# Binding a strand and its neighboring helices on CtsR

An exposed protein strand poses a twofold chemical problem. Its backbone needs hydrogen-bond partners in the right register, while the surrounding mixture of charged and nonpolar side chains needs a surface of matching shape and polarity. Here the strand belongs to the transcriptional regulator CtsR from Eubacteriales, and the binder is a 68-residue miniprotein.

Target sequence, possibly one domain of the protein: MGNLADRIEEYLKRILEQTSEGYIILQRSELAGEFSCVPSQINYVLDTRFTIERGYLVESRRGGGGYLRIIRLGLGLEGEYQQVMRQLIGEQLSRDRSYGLVERLVDEDLVTAREAALIKSVLSKDALGGEFRDWDVLRARLMKTILTTLSRDDLL

Starting binder: MRRDDDDDDDDWEVYGVDVDDPVAARYALFYALQLLLSGDPRSRKTARRIAKAFRDNPTFQAALRAFR

A model of the two together, with the target as the first chain:
Amino acid sequence: MGNLADRIEEYLKRILEQTSEGYIILQRSELAGEFSCVPSQINYVLDTRFTIERGYLVESRRGGGGYLRIIRLGLGLEGEYQQVMRQLIGEQLSRDRSYGLVERLVDEDLVTAREAALIKSVLSKDALGGEFRDWDVLRARLMKTILTTLSRDDLL
Amino acid sequence: MRRDDDDDDDDWEVYGVDVDDPVAARYALFYALQLLLSGDPRSRKTARRIAKAFRDNPTFQAALRAFR
């Protein structure tokens, strides 16, 4: 996997990590020139490696010039953590998937072990039992509420 | 054309995202909410641009209502 796309991706992530602003601004033509490649290869890297589900936002500047802005999103949700978060949040959330998400929140220091135990207890209670289809919908809603609450500035 | 301190005529717009894609819309909402709750002014501005890009997406709007 040491191909050109991997090299471009590694380069962009490195300079993005080095900035304190959480974003970088580049010209597509300059980047293509630096890697001696065609603009379509740059587009390929942006379209496949810097996606919103991976925690990146790419913007282009109106008025031409070929300027791009690459923004790292979220709470440093990069790599495997970002992928787990994206996979576990939807309209229906199984008990087992909710436990996995809570475990990941502990691993990322977003919740304490005590908080994780409380969240799991709520998500596994018999009050959530009965016909499982309805409870998977409720569990997803509860988990979204918990994540929103954990992201509040006044709790940090 | 104006180059004042409040607004740049060369506004940025979301690139390379299918704003009609329901999967992308769910992630867009997730990140926009986290950016809004960070309290950082730059993050709030980014969140508003994401919300603007997806504002007509039915999945984005339905998910936003689910968080209210």

At the outset, binder residues 11 to 15 run alongside target residues 58 to 62, while the binder's second and third helices rest on neighboring side chains. All structures and binding effects described here are computed, not measured. Mutations always refer to the binder, and each variant is built from and compared with the current lead, the best design up to that point.

## 1. W12Y, Y27W, F30Y and L37R

Binder Trp12 lies across target residues 59 to 61 and 67 to 69, plus Ile25. In the second helix, Tyr27 touches target Ile52 and Glu53, Phe30 touches target Met85, and Leu37 has no steady partner. The predicted effect on binding is favorable, and this variant becomes the current lead.

The pose shifts. Tyr12 covers less of the target, but Trp27 extends to target Leu75, Met85, Leu88 and Leu101. Tyr30 settles into the same nonpolar patch and hydrogen-bonds to the backbone of target Gly76, while Arg37 pairs with target Glu78. Greater nonpolar burial plausibly helps, although no single mutation can be credited.

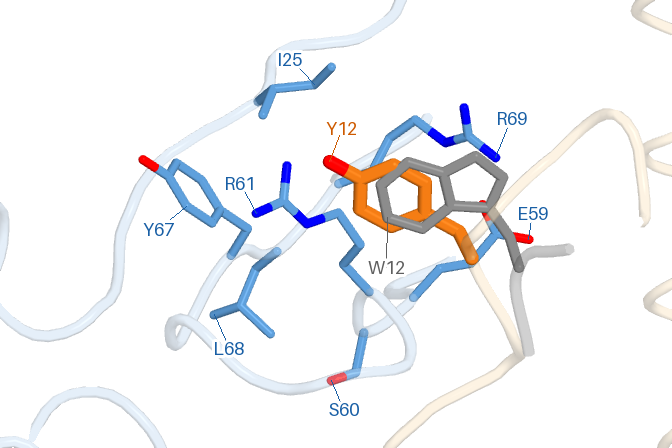
W12Y beside target Glu59, Ser60, Arg61 and Arg69, with the old side chain gray, the new one orange and target residues blue. Throughout, dashed lines are the polar contacts of just the one model drawn; some don't hold up in repeat predictions, and the text doesn't count them.

## 2. D10Q and R42W

Binder Asp10 makes a backbone hydrogen bond with target Arg62, and Arg42, in the third helix, rests on target Tyr23. After these mutations, the predicted affinity is lower, and neither is kept.

Gln10 has no steady contact, and Trp42 moves to target Glu21, Gly22 and Ile71. Binder Trp27 and Tyr30 also lose part of their hold on the nonpolar patch, so the cost may be spread across the interface.

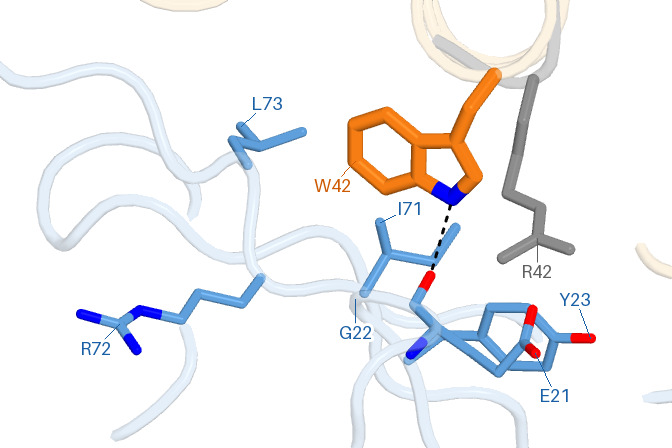
R42W near target Glu21, Gly22, Tyr23 and Ile71.

## 3. R26N and I50A

Binder Arg26 leans on target Leu88, and Ile50, in the third helix, on target Leu57. Introduced into the current lead, the pair produces a large predicted loss in binding and is dropped.

Asn26 still reaches Leu88, whereas Ala50 only grazes target Leu57 and Leu73. Trimming isoleucine to a methyl group probably leaves a nonpolar gap, though R26N may contribute.

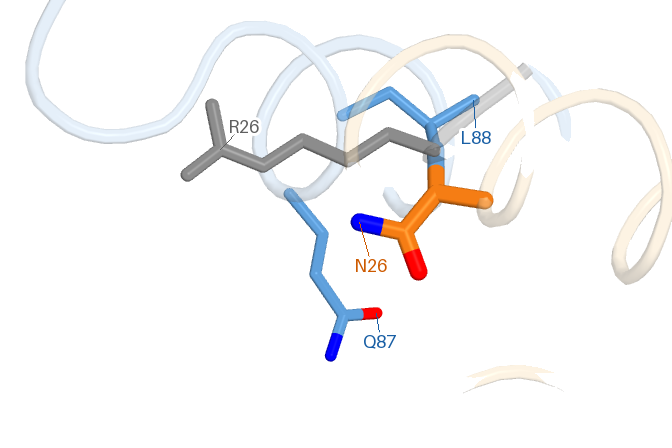
R26N beside target Gln87 and Leu88.

## 4. A24V and Q61M

Binder Ala24 just brushes target Ile52, and Gln61, in the fourth helix, has no steady partner. These peripheral mutations strengthen predicted binding, and both pass into the current lead.

Val24 lightly touches target Ile52, Glu53 and Arg97, and Met61 forms no lasting contact. Elsewhere, binder Asp21 gains a salt bridge to Arg97, while other contacts come and go. The mutated side chains offer no direct explanation for the gain.

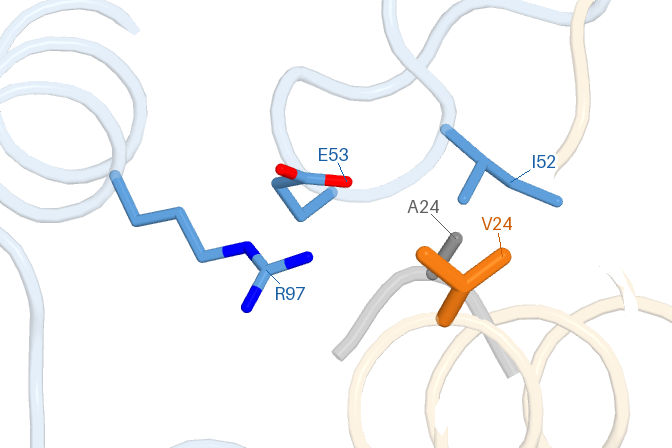
A24V near target Ile52, Glu53 and Arg97.

## 5. V23D and R26W

Binder Val23 lies against target Arg97, and Arg26 now hydrogen-bonds to the backbone of target Leu88. The computed verdict is improved binding, making this variant the current lead.

Asp23 forms a salt bridge with Arg97, taking over from binder Asp21. Trp26 retains a bond to the Leu88 backbone and spreads over target Met85, Leu88, Ile89 and Arg97. Indole suits such a spot because it combines a broad nonpolar face with a hydrogen-bond donor. Either mutation, or both, could account for the gain.

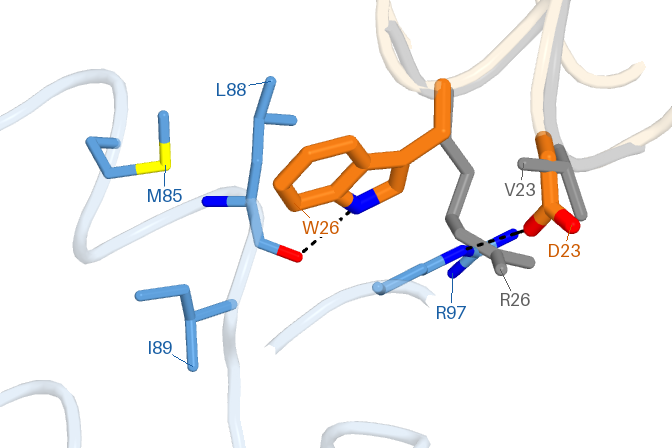
R26W and V23D with target Met85, Leu88, Ile89 and Arg97, the old binder laid onto the new pose.

## 6. D4M, Y15I, Y31E and I50Y

Binder Asp4 has no steady partner. Tyr15 pairs with the target strand and hydrogen-bonds to target Asn43. Tyr31 covers target Ile52, Gly55 and Leu73 and bonds to Arg104, while Ile50 touches target Leu57. Together the mutations are predicted to be strongly unfavorable, and the lead stands.

Met4 reaches target Ile25 and Arg61, and Ile15 keeps the strand pairing but loses Asn43. Glu31 forms a salt bridge with Arg104, yet places a charge among nonpolar groups, where shedding water is costly. Bulky Tyr50 may add crowding, since binder Val14 loses Leu57.

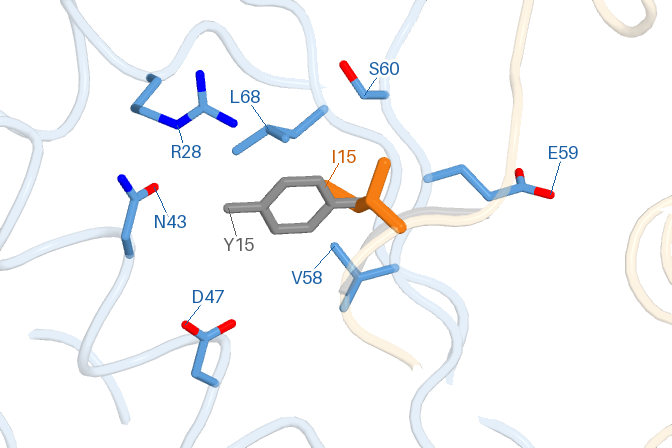
Y15I near target Asn43, Val58, Glu59 and Ser60.

## 7. E13Y and T46M

Binder Glu13 pairs with the backbone of target Ser60 and lies against Arg62. Thr46 has only glancing contact with target Leu57 and Ile71. After the two mutations, the expected affinity is lower, so both are discarded.

Tyr13 preserves the old contacts and Met46 packs more closely, but binder Asp10 loses its backbone bond to Arg62. Removing a negative charge near that arginine may outweigh the added packing.

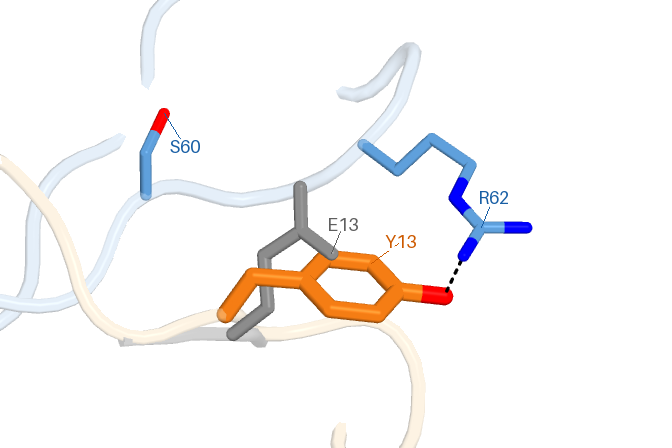
E13Y beside target Ser60 and Arg62.

## 8. V14I and Y30F

Binder Val14 touches target Leu57. Tyr30 sits among target Leu75, Val84, Met85 and Leu88, now bonding to the Leu75 backbone. In the current lead, these conservative changes produce a predicted loss in binding and are not retained.

Ile14 still meets Leu57. Phe30 gives up the hydrogen bond and Val84, and both binder tryptophans slip off Met85. Either the missing hydroxyl or the extra bulk at position 14 could be responsible.

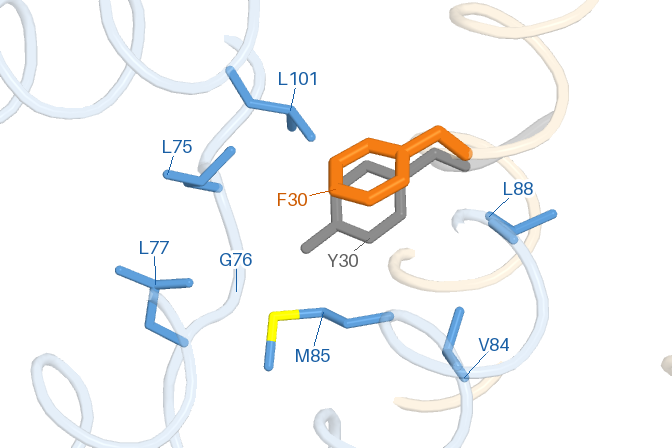
Y30F among target Leu75, Val84, Met85 and Leu88.

## 9. D8T, L29V, Y31Q and F67L

Binder Asp8 grazes target Arg69, Leu29 touches target Leu88, and Phe67 touches target Gln87 and Leu88. Tyr31 covers the patch around target Ile52. This combination greatly weakens predicted binding and is set aside.

The complex cannot be modelled with confidence, so new contacts cannot be assigned. Shrinking several packing residues at once is a plausible cause.

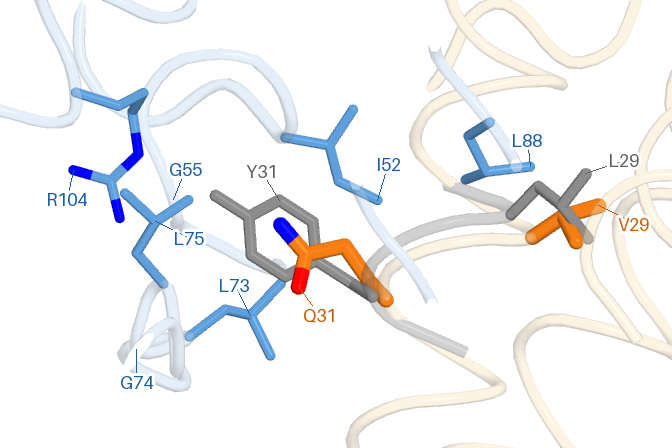
Y31Q and L29V near target Ile52, Leu73, Leu88 and Arg104, the variant laid onto the earlier design's pose.

## 10. D8N, D9E, Y15V and Y30F

Binder Asp8 skims target Arg69, with which Asp9 forms a salt bridge. The rings of Tyr15 and Tyr30 accompany hydrogen bonds to target Asn43 and Leu75, respectively. The computed verdict is roughly steady binding, and the lead is unchanged.

These polar contacts all disappear, although Val15 preserves the strand pairing and binder Arg42 gains a salt bridge to target Glu21. Barring compensation, the lost bonds seem dispensable, which makes V14I the likelier liability in variant 8.

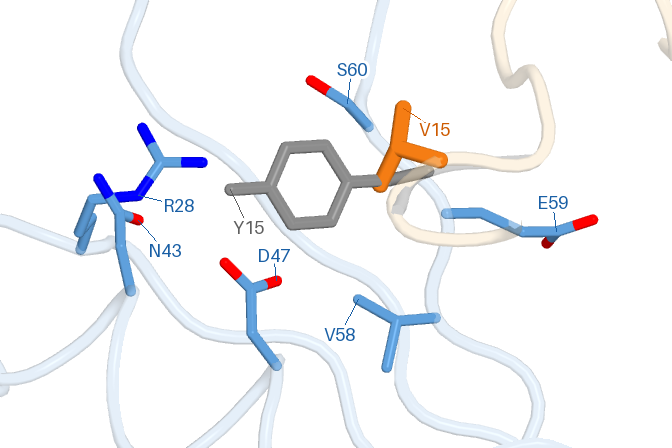
Y15V near target Asn43, Val58, Glu59 and Ser60.

## 11. D9L and I50A

Binder Asp9 pairs with target Arg69, and Ile50 rests on target Leu57. The predicted effect is strongly unfavorable, and neither mutation is adopted.

Leu9 scarcely reaches Arg69, and Ala50 has no steady target contact. Because variant 10 tolerates losing that salt bridge and variant 3 also suffers with I50A, the missing bulk at position 50 is the more probable cause.

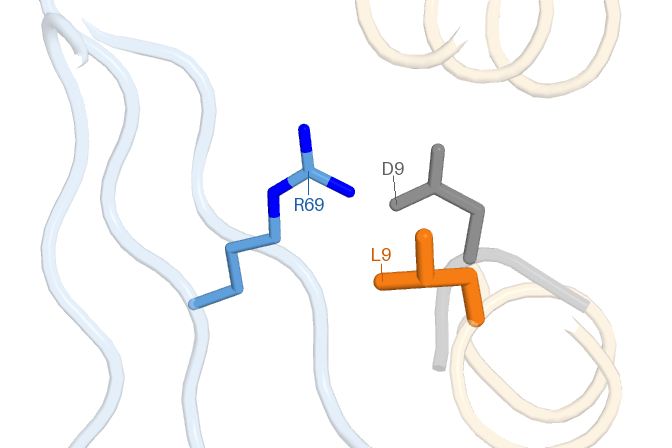
D9L beside target Arg69.

## 12. D11E and V19T

Binder Asp11 pairs with the backbone of target Arg62, while Val19, in a loop, has no steady partner. After these mutations, the predicted affinity is about the same, and the lead stays.

Glu11 keeps the pairing and adds contact with target Arg61, and Thr19 remains unengaged. A backbone bond can evidently survive a modest change of side chain.

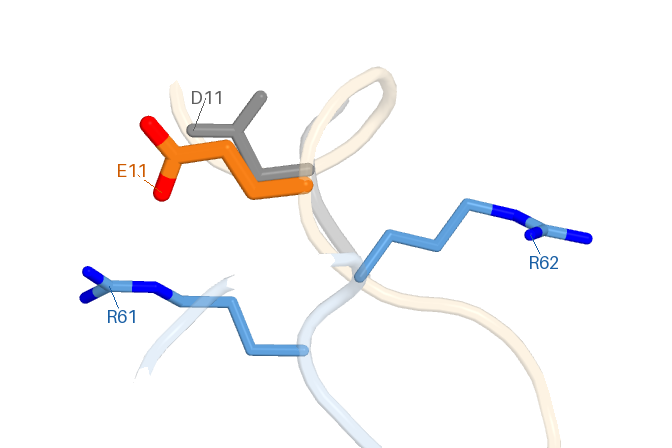
D11E beside target Arg61 and Arg62.

## 13. Y12P, Y15N, R37L and R49L

Binder Tyr12 and Tyr15 lie along the target strand, Arg37 now touches target Val84, and Arg49 forms a salt bridge with target Glu59. Introduced together, the mutations produce a large computed loss in binding and are rejected.

The pose shifts, and binder residues 9 to 11 release target Arg62 and Arg69. Pro12 hardly meets the strand, Asn15 loses its backbone pairing, and Leu49 cannot form the salt bridge. Leu37 keeps Val84. Proline, with its constrained backbone and no amide hydrogen, probably disrupts the strand, though it is not tested alone.

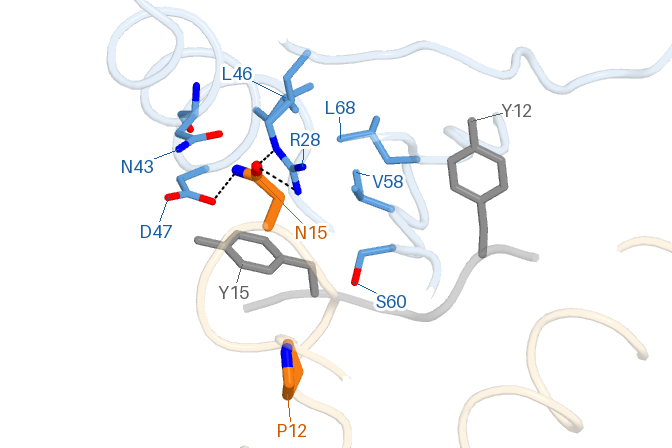
Y15N and Y12P near target Asn43, Val58 and Ser60, the old binder laid onto the new pose.

## 14. L29I and T59I

Binder Leu29 touches target Leu88, and binder Thr59 has no steady partner. These isoleucine substitutions leave predicted binding essentially as it is and are not carried forward.

Ile29 maintains the contact, and Ile59 makes none. An isomer of leucine apparently supplies enough nonpolar volume at position 29.

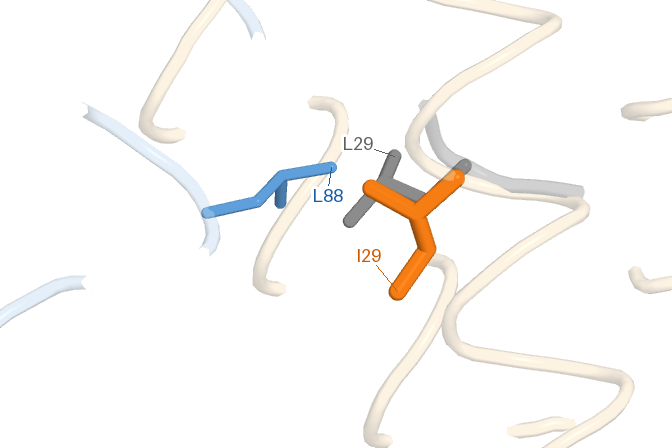
L29I beside target Leu88.

## 15. R2S and K52R

Binder Arg2 has no steady contact, and Lys52 lies near the like-charged target Arg62. The computed verdict is little change in binding, so the lead remains.

Ser2 is equally unengaged, and Arg52 preserves the positive charge, presumably leaving any repulsion in place.

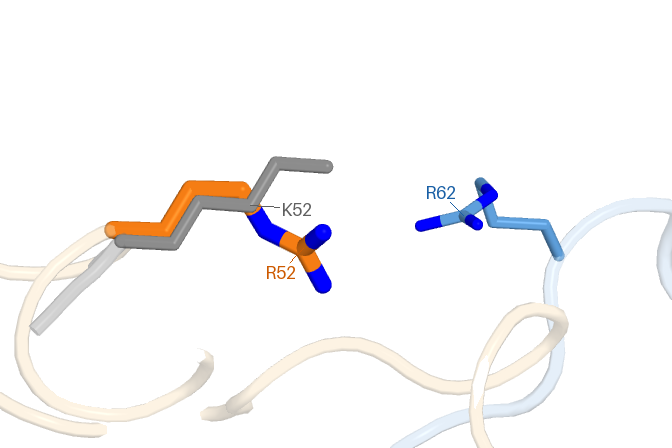
K52R near target Arg62.

## 16. D9W, Y12I, Q34E and F67R

Binder Asp9 pairs with target Arg69, and Tyr12 spans target residues 59 to 61 and Arg69. Gln34 bonds to the backbone of target Gly76 and touches Val84, while Phe67 rests on target Gln87 and Leu88. The set is predicted to be strongly unfavorable and is abandoned.

Trp9 finds target Ile25, Arg61 and Arg69, but Ile12 retains only Glu59, and Glu34 and Arg67 disengage. Lost aromatic coverage and new charges beside the nonpolar patch may both contribute.

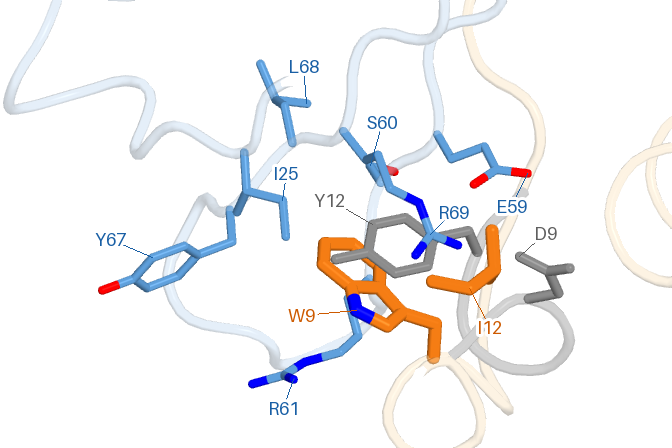
Y12I and D9W near target Ile25, Glu59, Arg61 and Arg69.

## 17. L29V and L35I

Binder Leu29 packs against target Leu88, and Leu35 brushes target Leu73. After these small changes, the predicted affinity is far lower, and neither is kept.

Val29 still touches Leu88, but binder Leu33 loses it, and Ile35 has no steady partner. The contacts scarcely explain so large a loss. L29V also appears in variant 9, hinting that valine is too small here or destabilizes the helix, although L35I could share the blame.

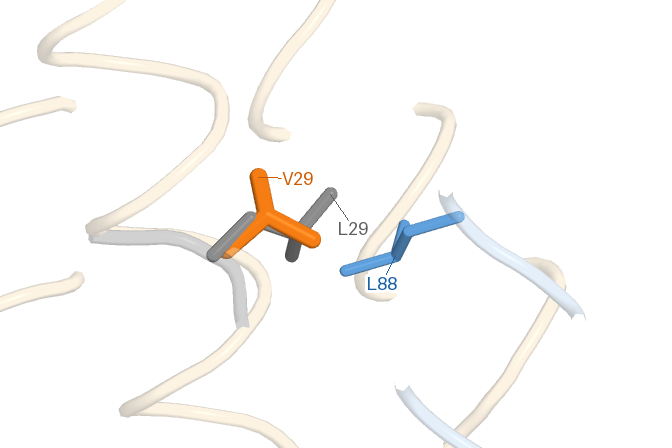
L29V beside target Leu88.

## 18. M1H and Q34L

Binder Met1 has no steady partner, and Gln34 bonds to target Gly76 and touches Val84. The two mutations leave predicted binding about as it is, and the lead is retained.

His1 stays unengaged. Leu34 trades the hydrogen bond for packing against target Gly76 and Tyr81, apparently an even exchange.

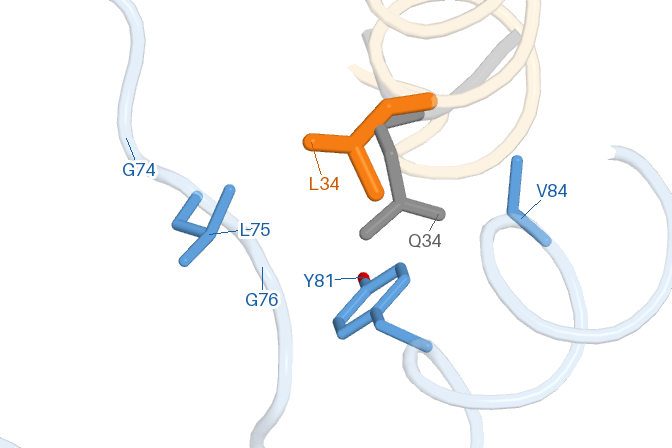
Q34L near target Gly76, Tyr81 and Val84.

## What the site asks of a binder

The best design overall is variant 5, which carries W12Y, V23D, A24V, R26W, Y27W, F30Y, L37R and Q61M. Its interface is modelled confidently, and it is predicted to bind far better than the starting design.

Final binder: MRRDDDDDDDDYEVYGVDVDDPDVAWWALYYALQLLRSGDPRSRKTARRIAKAFRDNPTFMAALRAFR

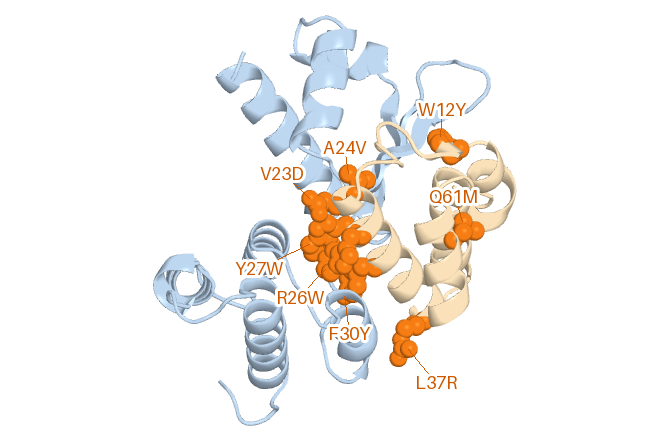
The final complex, with the target pale blue, the binder pale orange and side chains that differ from the start shown as orange spheres.

The predictions favor two connected features, although individual preferences are inferred from mutations made in groups. The first is backbone pairing of binder residues 11, 13 and 15 with target Arg62, Ser60 and Val58. It is supported by an aromatic ring at binder position 12, Glu13 near target Arg62, Arg49 opposite target Glu59, and Val14 and Ile50 against target Leu57.

The second is a broad aromatic face on the binder's second helix. Trp26, Trp27 and Tyr30 cover the target patch around Leu75, Met85 and Leu88, with Tyr31 over target Ile52 and Leu73. Leucine or isoleucine at binder position 29 and Phe67 flank target Leu88, and Asp23 complements target Arg97.

The predictions disfavor proline in the binder's strand, smaller side chains at positions 29 and 50, a bulky ring at 50, and new charges at 31, 34 or 67. Several peripheral polar contacts appear replaceable, provided the strand stays paired and the nonpolar surfaces stay closely covered.